# Nanobody mutations against an IPExxxVDY family protein

The target is an IPExxxVDY family protein from a Flavobacteriales bacterium.

Target sequence: MKKTLFLDDIGLPEIKVLAINSHAKAYKLCWNINKELKLNFQKSEYKEITTQQKFLQYKHYNNDEVEYNIIANRSQRGYFIPDQKGVNYFLIINKKKTEYQKKEIIEKLRGNKEILYVSEIEIKKSTYIERFINDTKN

Starting nanobody sequence: QVQLVESGGGLVQPGRSLRLSCAASGYTFSDYVMAWYRQAPGKQRELVASILNNYPPNYADSVKGRFTISRDNGKNTVYLQMNSLKPEDTAVYYCNVVPDDYWGQGTQVTVSS

Structure prediction before any mutation:
Amino acid sequence: MKKTLFLDDIGLPEIKVLAINSHAKAYKLCWNINKELKLNFQKSEYKEITTQQKFLQYKHYNNDEVEYNIIANRSQRGYFIPDQKGVNYFLIINKKKTEYQKKEIIEKLRGNKEILYVSEIEIKKSTYIERFINDTKN
Amino acid sequence: QVQLVESGGGLVQPGRSLRLSCAASGYTFSDYVMAWYRQAPGKQRELVASILNNYPPNYADSVKGRFTISRDNGKNTVYLQMNSLKPEDTAVYYCNVVPDDYWGQGTQVTVSS
Repeated sequence: MKKTLFLDDIGLPEIKVLAINSHAKAYKLCWNINKELKLNFQKSEYKEITTQQKFLQYKHYNNDEVEYNIIANRSQRGYFIPDQKGVNYFLIINKKKTEYQKKEIIEKLRGNKEILYVSEIEIKKSTYIERFINDTKN
Repeated sequence: QVQLVESGGGLVQPGRSLRLSCAASGYTFSDYVMAWYRQAPGKQRELVASILNNYPPNYADSVKGRFTISRDNGKNTVYLQMNSLKPEDTAVYYCNVVPDDYWGQGTQVTVSS
């Protein structure tokens, strides 16, 4: 029955993902983003449940919930999103933003000299979409 | 093994156009960010434009609306179309691949009457 397929489509959290390229190491990138967006990213670690791979991560909390995640795409053992090898960092936006607010975030990041490239990327077709979702709560 | 070769620079009058090319060899760049930087005498190197695959390019405010970055993945080449050139655009222009940080030798652009 085809109704089961529709239920699978409606359960996804509303997140947006920005690709960010920078020559800066994660701590310096996060310092710059904190300055540009007036945030307080705190160091964490992403651990992929199935493979146990670890990636550098920073989280910004709002009212005890993660509003933003920054995750490095490369580790010593591989890629967070292997079909996006050219991306240094992902900025995951866990709270709903209007298109205007999202555009403002992107423009502020583009104004930073340490950021070489930033754009929203499409994630719904990624084989690894669950990695963007699984760590939104912590 | 990786080589980036910039070309297309020259001496032009203000208001004219130039098209720079960056040909890459020894590396497949289809999934990577390609960037143009420039460095004027006595100044730090600054980002001009960058592009990731088919996603929207990024531009420095000083060139937005005048410069266009594009890429031809079949030729492994990135371009910078520079219109309405101004004397302050005078610099050596460098091609760069991110994140692996490969650079070309640069091509001189001089805008002067």

All structures and outcomes here are computed predictions, not laboratory measurements.

## Step 1: D100E

What happens when the binder's Asp100 in CDR3 (numbered sequentially along the chain) becomes glutamate? Predicted affinity is about the same, so the template, meaning the best design so far, remains the starting sequence. Asp100 forms a salt bridge with the target's Arg74, whereas the longer Glu100 keeps the charge but finds no steady partner. This suggests that the bridge contributes little here.

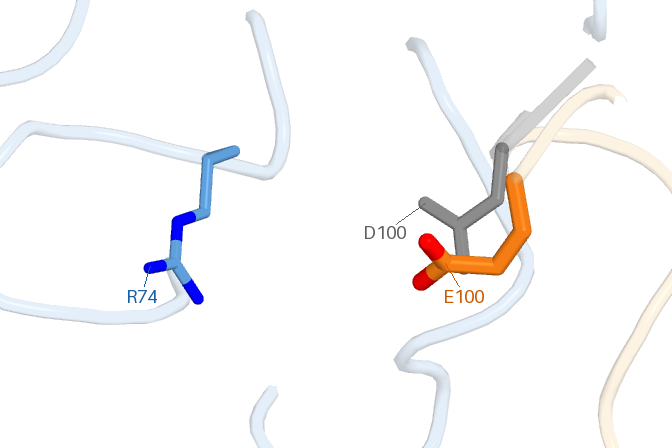
D100E near the target's Arg74, with the old side chain in gray, the new one in orange and target residues in blue. Here and below, any dashes link polar atoms that lie close in one sampled model; some don't hold up in repeat predictions, and the text doesn't count them.

## Step 2: L52F

How does phenylalanine compare with leucine at position 52 of CDR2? It is predicted to diminish binding sharply. Leu52 rests against the target's Tyr117, and Phe52 keeps that contact while also reaching Val87. The contacts do not explain the loss, though a rigid ring may fit less comfortably.

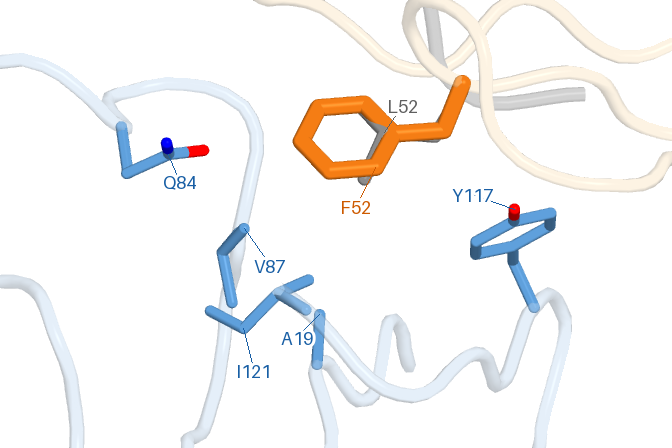
L52F with the target's Ala19, Gln84, Val87, Tyr117 and Ile121.

## Step 3: P56Y

What does tyrosine do in place of Pro56 in CDR2? This mutation is predicted to destabilize the complex severely. The backbone of Pro56 hydrogen-bonds to the target's Tyr117, but the mutant cannot be placed reliably on the target. A bulky ring may disturb this part of the loop.

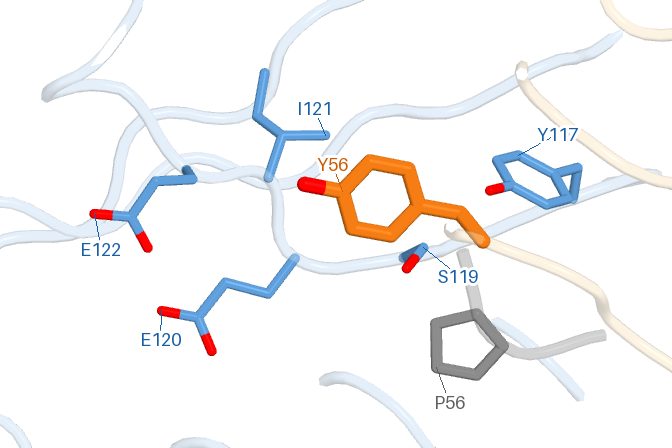
P56Y with the target's Tyr117 and Ser119 through Glu122.

## Step 4: N58I

What follows from exchanging Asn58 in CDR2 for isoleucine? Predicted affinity is far lower. Asn58 hydrogen-bonds to the target's Arg110 and the backbone of Val118, and lies against Arg110 and Tyr117. Isoleucine is similar in size but has no polar side-chain group, which may be why no dependable binding arrangement emerges.

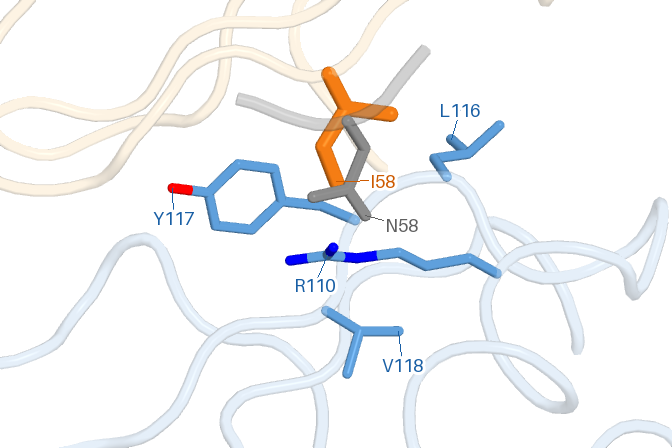
N58I with the target's Arg110, Leu116, Tyr117 and Val118.

## Step 5: S50Q

How does the binder fare with glutamine at position 50 of CDR2? It is predicted to bind much more weakly. Ser50 sits against the target's Tyr117 and hydrogen-bonds to the backbone of Leu116. With Gln50, the binder's position becomes uncertain. Glutamine can also form hydrogen bonds, but is probably too long for such close quarters.

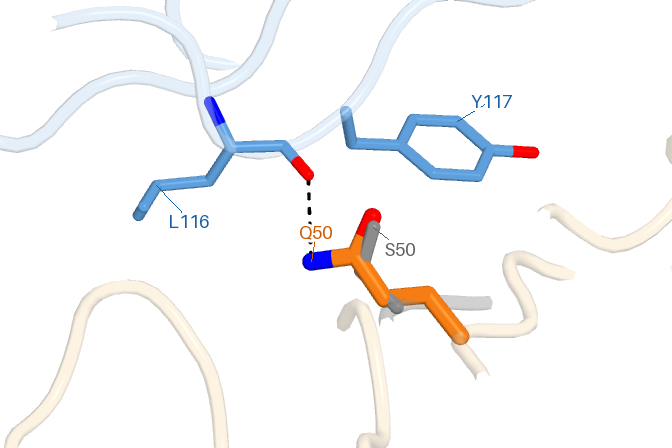
S50Q with the target's Leu116 and Tyr117.

## Step 6: Y55V

What is the effect of valine in place of Tyr55 in CDR2? The mutation is predicted to be very damaging. Tyr55 lies against the target's Ile121, and the valine variant has no well-defined docking position. A short branched side chain probably cannot cover the surface that the ring does.

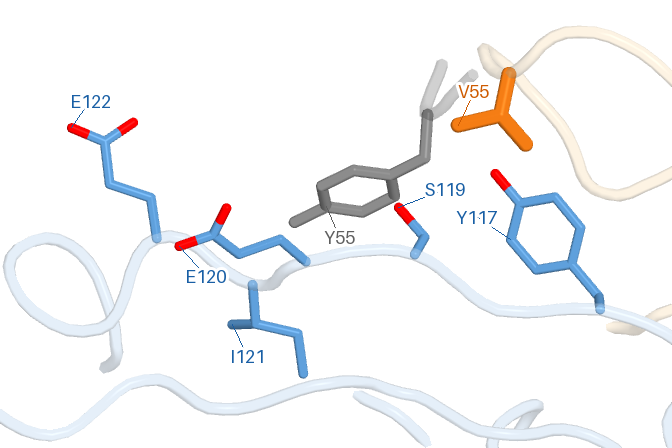
Y55V with the target's Tyr117 and Ser119 through Glu122.

## Step 7: V33T

What happens when Val33 in CDR1 becomes threonine? Binding is predicted to diminish greatly. Val33 nestles against the target's Asn21 and Tyr117, while the mutant yields no trustworthy complex. Threonine has nearly the same shape but swaps a methyl for a hydroxyl, which suggests that this spot needs a nonpolar group.

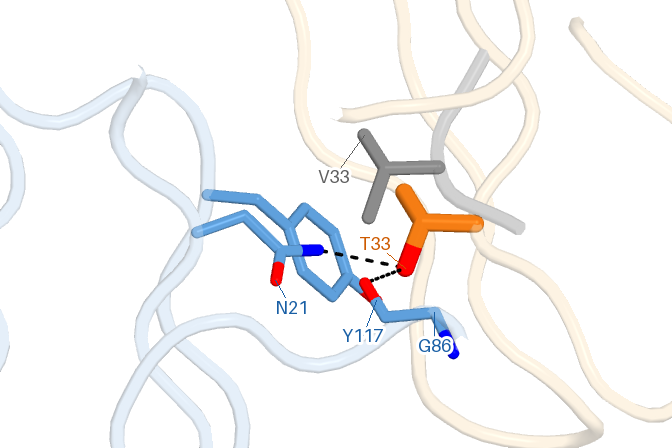
V33T with the target's Asn21, Gly86 and Tyr117.

## Step 8: T28D, D31G, N53G and D100E

How do T28D and D31G in CDR1, N53G in CDR2 and D100E in CDR3 act together? They are predicted to boost binding, and this design becomes the template.

Binder positions 28 and 53 have no steady target contact before or after. Asp31 makes a backbone-to-backbone hydrogen bond with the target's Gly86, which Gly31 only grazes. Glu100 retains the salt bridge to Arg74, unlike in step 1. These contacts do not account for the gain. The glycines may let the loops settle differently, but no single mutation can take the credit.

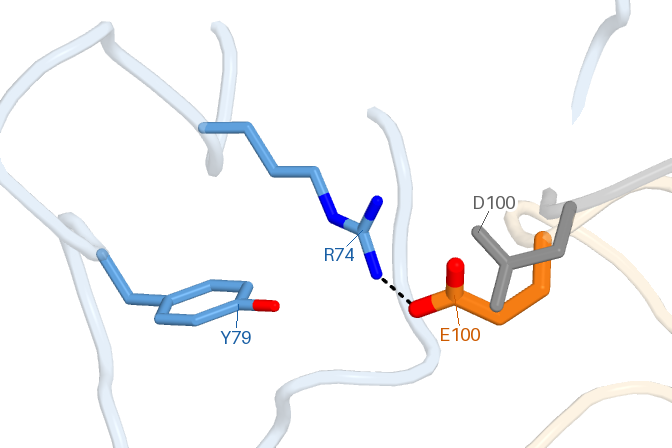
D100E with the target's Arg74 and Tyr79.

## Step 9: S50T, I51V, L52S and P99S

What comes of combining S50T, I51V and L52S in CDR2 with P99S in CDR3? The set is predicted to destabilize the complex strongly, and the template stays.

In the template, Ser50 bonds to the backbone of the target's Leu116. Ser50 and Leu52 both press on Tyr117, Ile51 brushes it, and Pro99 meets Gly86. The variant has no reliable placement. Branching at 50 or lost nonpolar surface at 52 could be responsible, but the effects cannot be separated.

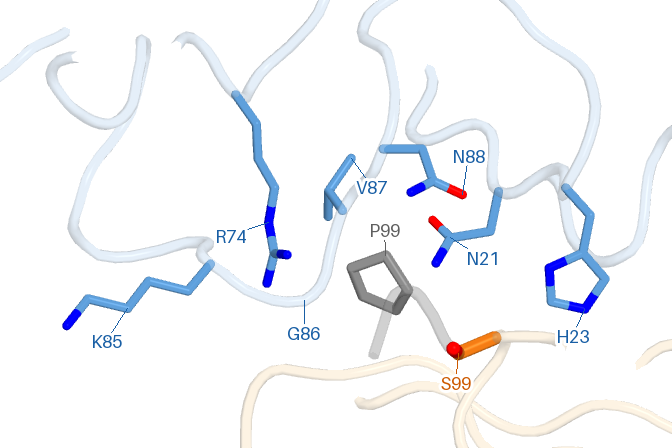
P99S, with the variant laid onto the earlier design's pose, near the target's Asn21, His23, Arg74 and Lys85 through Asn88.

## Step 10: P56A

What does alanine do at position 56 of CDR2? It is predicted to be advantageous and is carried into the template. Ala56 keeps proline's backbone hydrogen bond to the target's Tyr117.

Elsewhere, the binder's Gly31 gains a backbone-to-backbone hydrogen bond with Gly86, Leu52 reaches Val87, and Tyr55 trades contact with Glu120 for Glu122. Removing the proline ring may let the loop adjust without adding the bulk that tyrosine did.

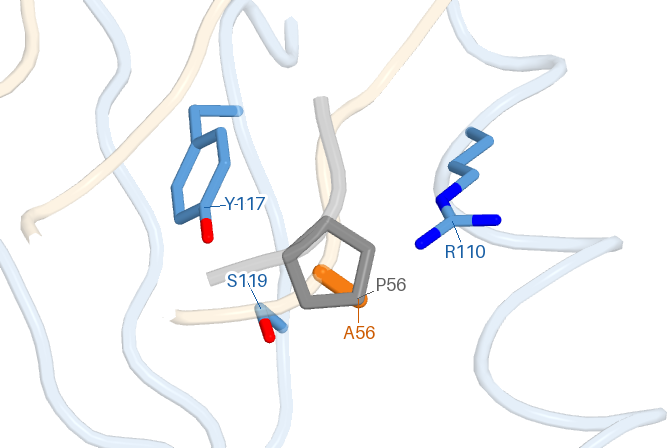
P56A with the target's Arg110, Tyr117 and Ser119.

## Step 11: L52F, A56T, V98H and P99N

How does the binder respond to L52F and A56T in CDR2 plus V98H and P99N in CDR3? Its predicted affinity is much lower than the template's.

Beforehand, Leu52 contacts the target's Val87 and Tyr117, and Ala56 bonds through its backbone to Tyr117. Val98 leans on Leu116 and makes a backbone hydrogen bond to Asn21, while Pro99 touches Asn88. Afterward, the docking is too uncertain to assign contacts. L52F was costly alone and may contribute again, leaving the other mutations' effects unknown.

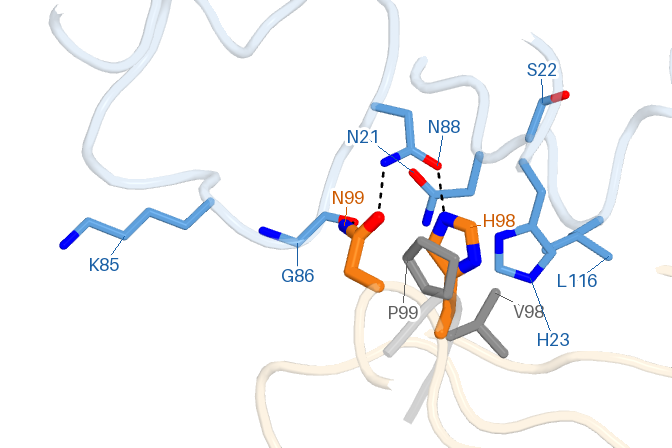
V98H and P99N with the target's Asn21 through His23, Lys85, Gly86, Asn88 and Leu116.

## Step 12: P99S

What happens when Pro99 in CDR3 becomes serine on its own? The binder is predicted to bind more tightly, and Ser99 joins the template. Pro99 rests on the target's Asn88, whereas Ser99 rests on Gly86. A small, less constrained residue may fit this surface better. The same mutation was part of step 9, which shows how a group can conceal a useful change.

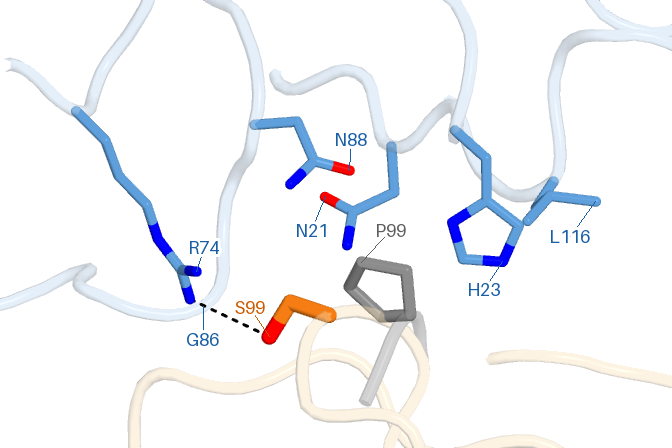
P99S with the target's Asn21, His23, Arg74, Gly86, Asn88 and Leu116.

## Step 13: A56H

How does histidine compare with Ala56 in CDR2? It is predicted to diminish binding, so alanine stays. Both residues make the backbone hydrogen bond to the target's Tyr117, so that contact does not explain the difference. Taken with the tyrosine result, this suggests that position 56 favors a small side chain.

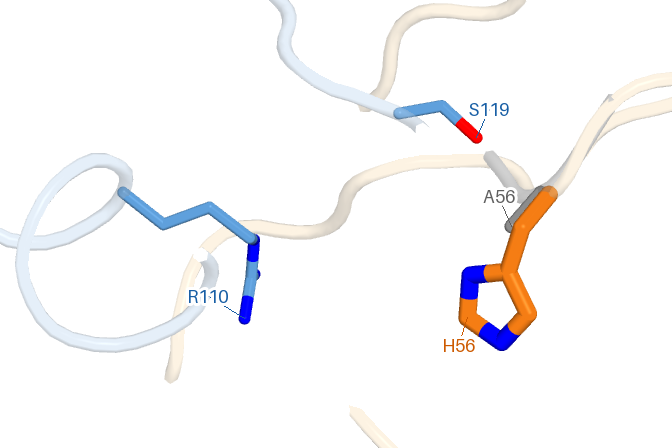
A56H with the target's Arg110 and Ser119.

## Step 14: S50M

What does methionine bring to position 50 of CDR2? The mutation is predicted to be highly damaging. Ser50 bonds to the backbone of the target's Leu116 and touches Tyr117, but the Met50 variant settles into no convincing position. Polar glutamine and nonpolar methionine both fare badly, pointing to limited room.

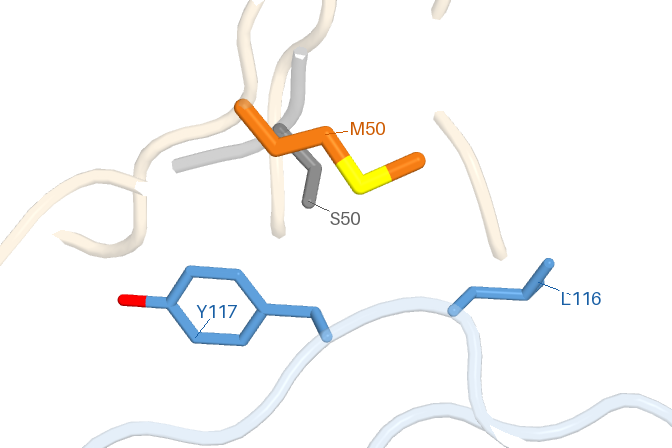
S50M with the target's Leu116 and Tyr117.

## Step 15: Y32R, S50T, Y55N and S99N

What results from Y32R in CDR1, S50T and Y55N in CDR2, and S99N in CDR3? Together they are predicted to weaken binding substantially.

The template's Tyr32 lies on the target's Lys85 and Gly86, and Ser99 also meets Gly86. Ser50 engages Leu116 and Tyr117, while Tyr55 covers Ile121 and Glu122 and hydrogen-bonds to the latter's backbone. The variant cannot be docked with confidence. Losing the aromatic rings or placing arginine near Lys85 might hurt, but neither is isolated here.

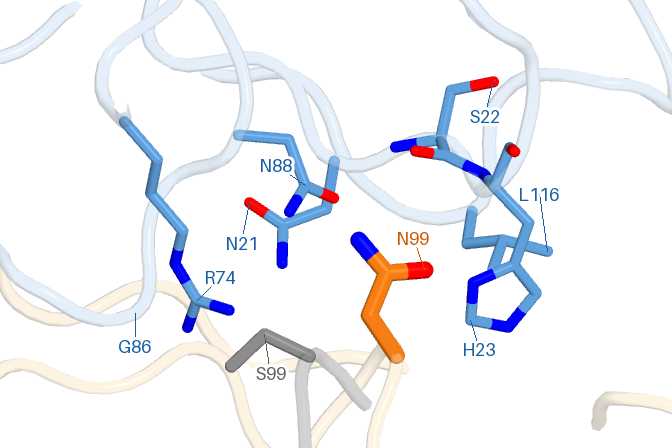
S99N, with the variant laid onto the earlier design's pose, near the target's Asn21 through His23, Arg74, Gly86, Asn88 and Leu116.

## Step 16: L52V, Y55N, N58F and V98Y

What is the joint effect of L52V, Y55N and N58F in CDR2 and V98Y in CDR3? Predicted affinity is far lower, and the template is unchanged.

Before mutation, Leu52 contacts the target's Val87 and Tyr117, Tyr55 contacts Ile121 and Glu122, and Val98 contacts Leu116. Asn58 hydrogen-bonds to Arg110 and the Val118 backbone. The variant's binding geometry is unresolved. Losing the ring at 55 and the amide at 58 echoes steps 6 and 4, though the blame cannot be apportioned.

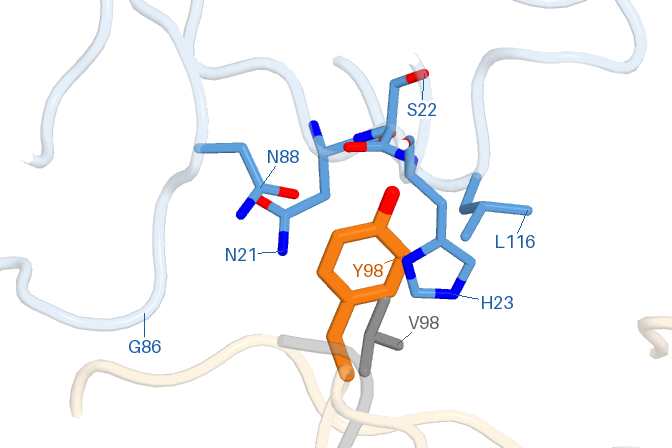
V98Y, with the variant laid onto the earlier design's pose, near the target's Asn21 through His23, Gly86, Asn88 and Leu116.

## The best design

The design from step 12 is the best overall, carrying T28D, D31G, N53G, P56A, P99S and D100E. It is predicted to bind much more tightly than the starting nanobody, with a confidently modelled interface.

Final sequence: QVQLVESGGGLVQPGRSLRLSCAASGYDFSGYVMAWYRQAPGKQRELVASILGNYAPNYADSVKGRFTISRDNGKNTVYLQMNSLKPEDTAVYYCNVVSEDYWGQGTQVTVSS

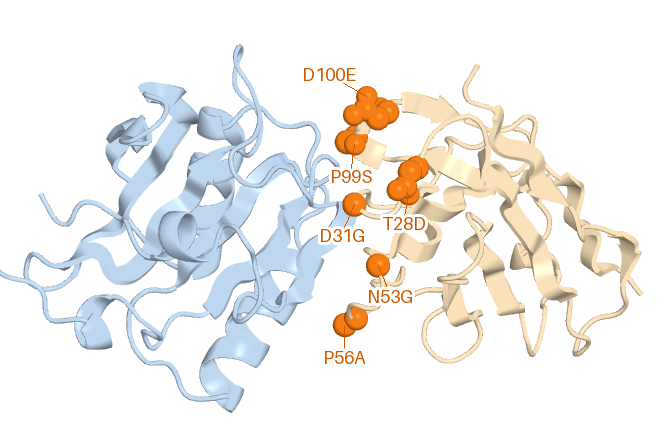
The whole final complex, with the target in pale blue, the binder in pale orange and side chains that differ from the start as orange spheres.

## What this target wants from a binder

The predictions favor a close fit around the target's strand from Leu116 to Val118, especially Tyr117. On the binder, that means nonpolar Val33, small polar Ser50, aliphatic Leu52 and hydrogen-bonding Asn58, with aromatic Tyr55 reaching Ile121 and Glu122. Val98 and framework Leu47 also contact Leu116, although neither was varied alone.

Alanine at binder position 56 and serine at 99 are each favored over proline. Gly31, Tyr32 and Ser99 meet the target around Gly86. Glu100 pairs with Arg74, but that bridge appears less important.

The predictions argue against long side chains at 50, rings as bulky as phenylalanine at 52 or histidine at 56, a hydroxyl at 33, and removing the ring at 55 or the amide at 58.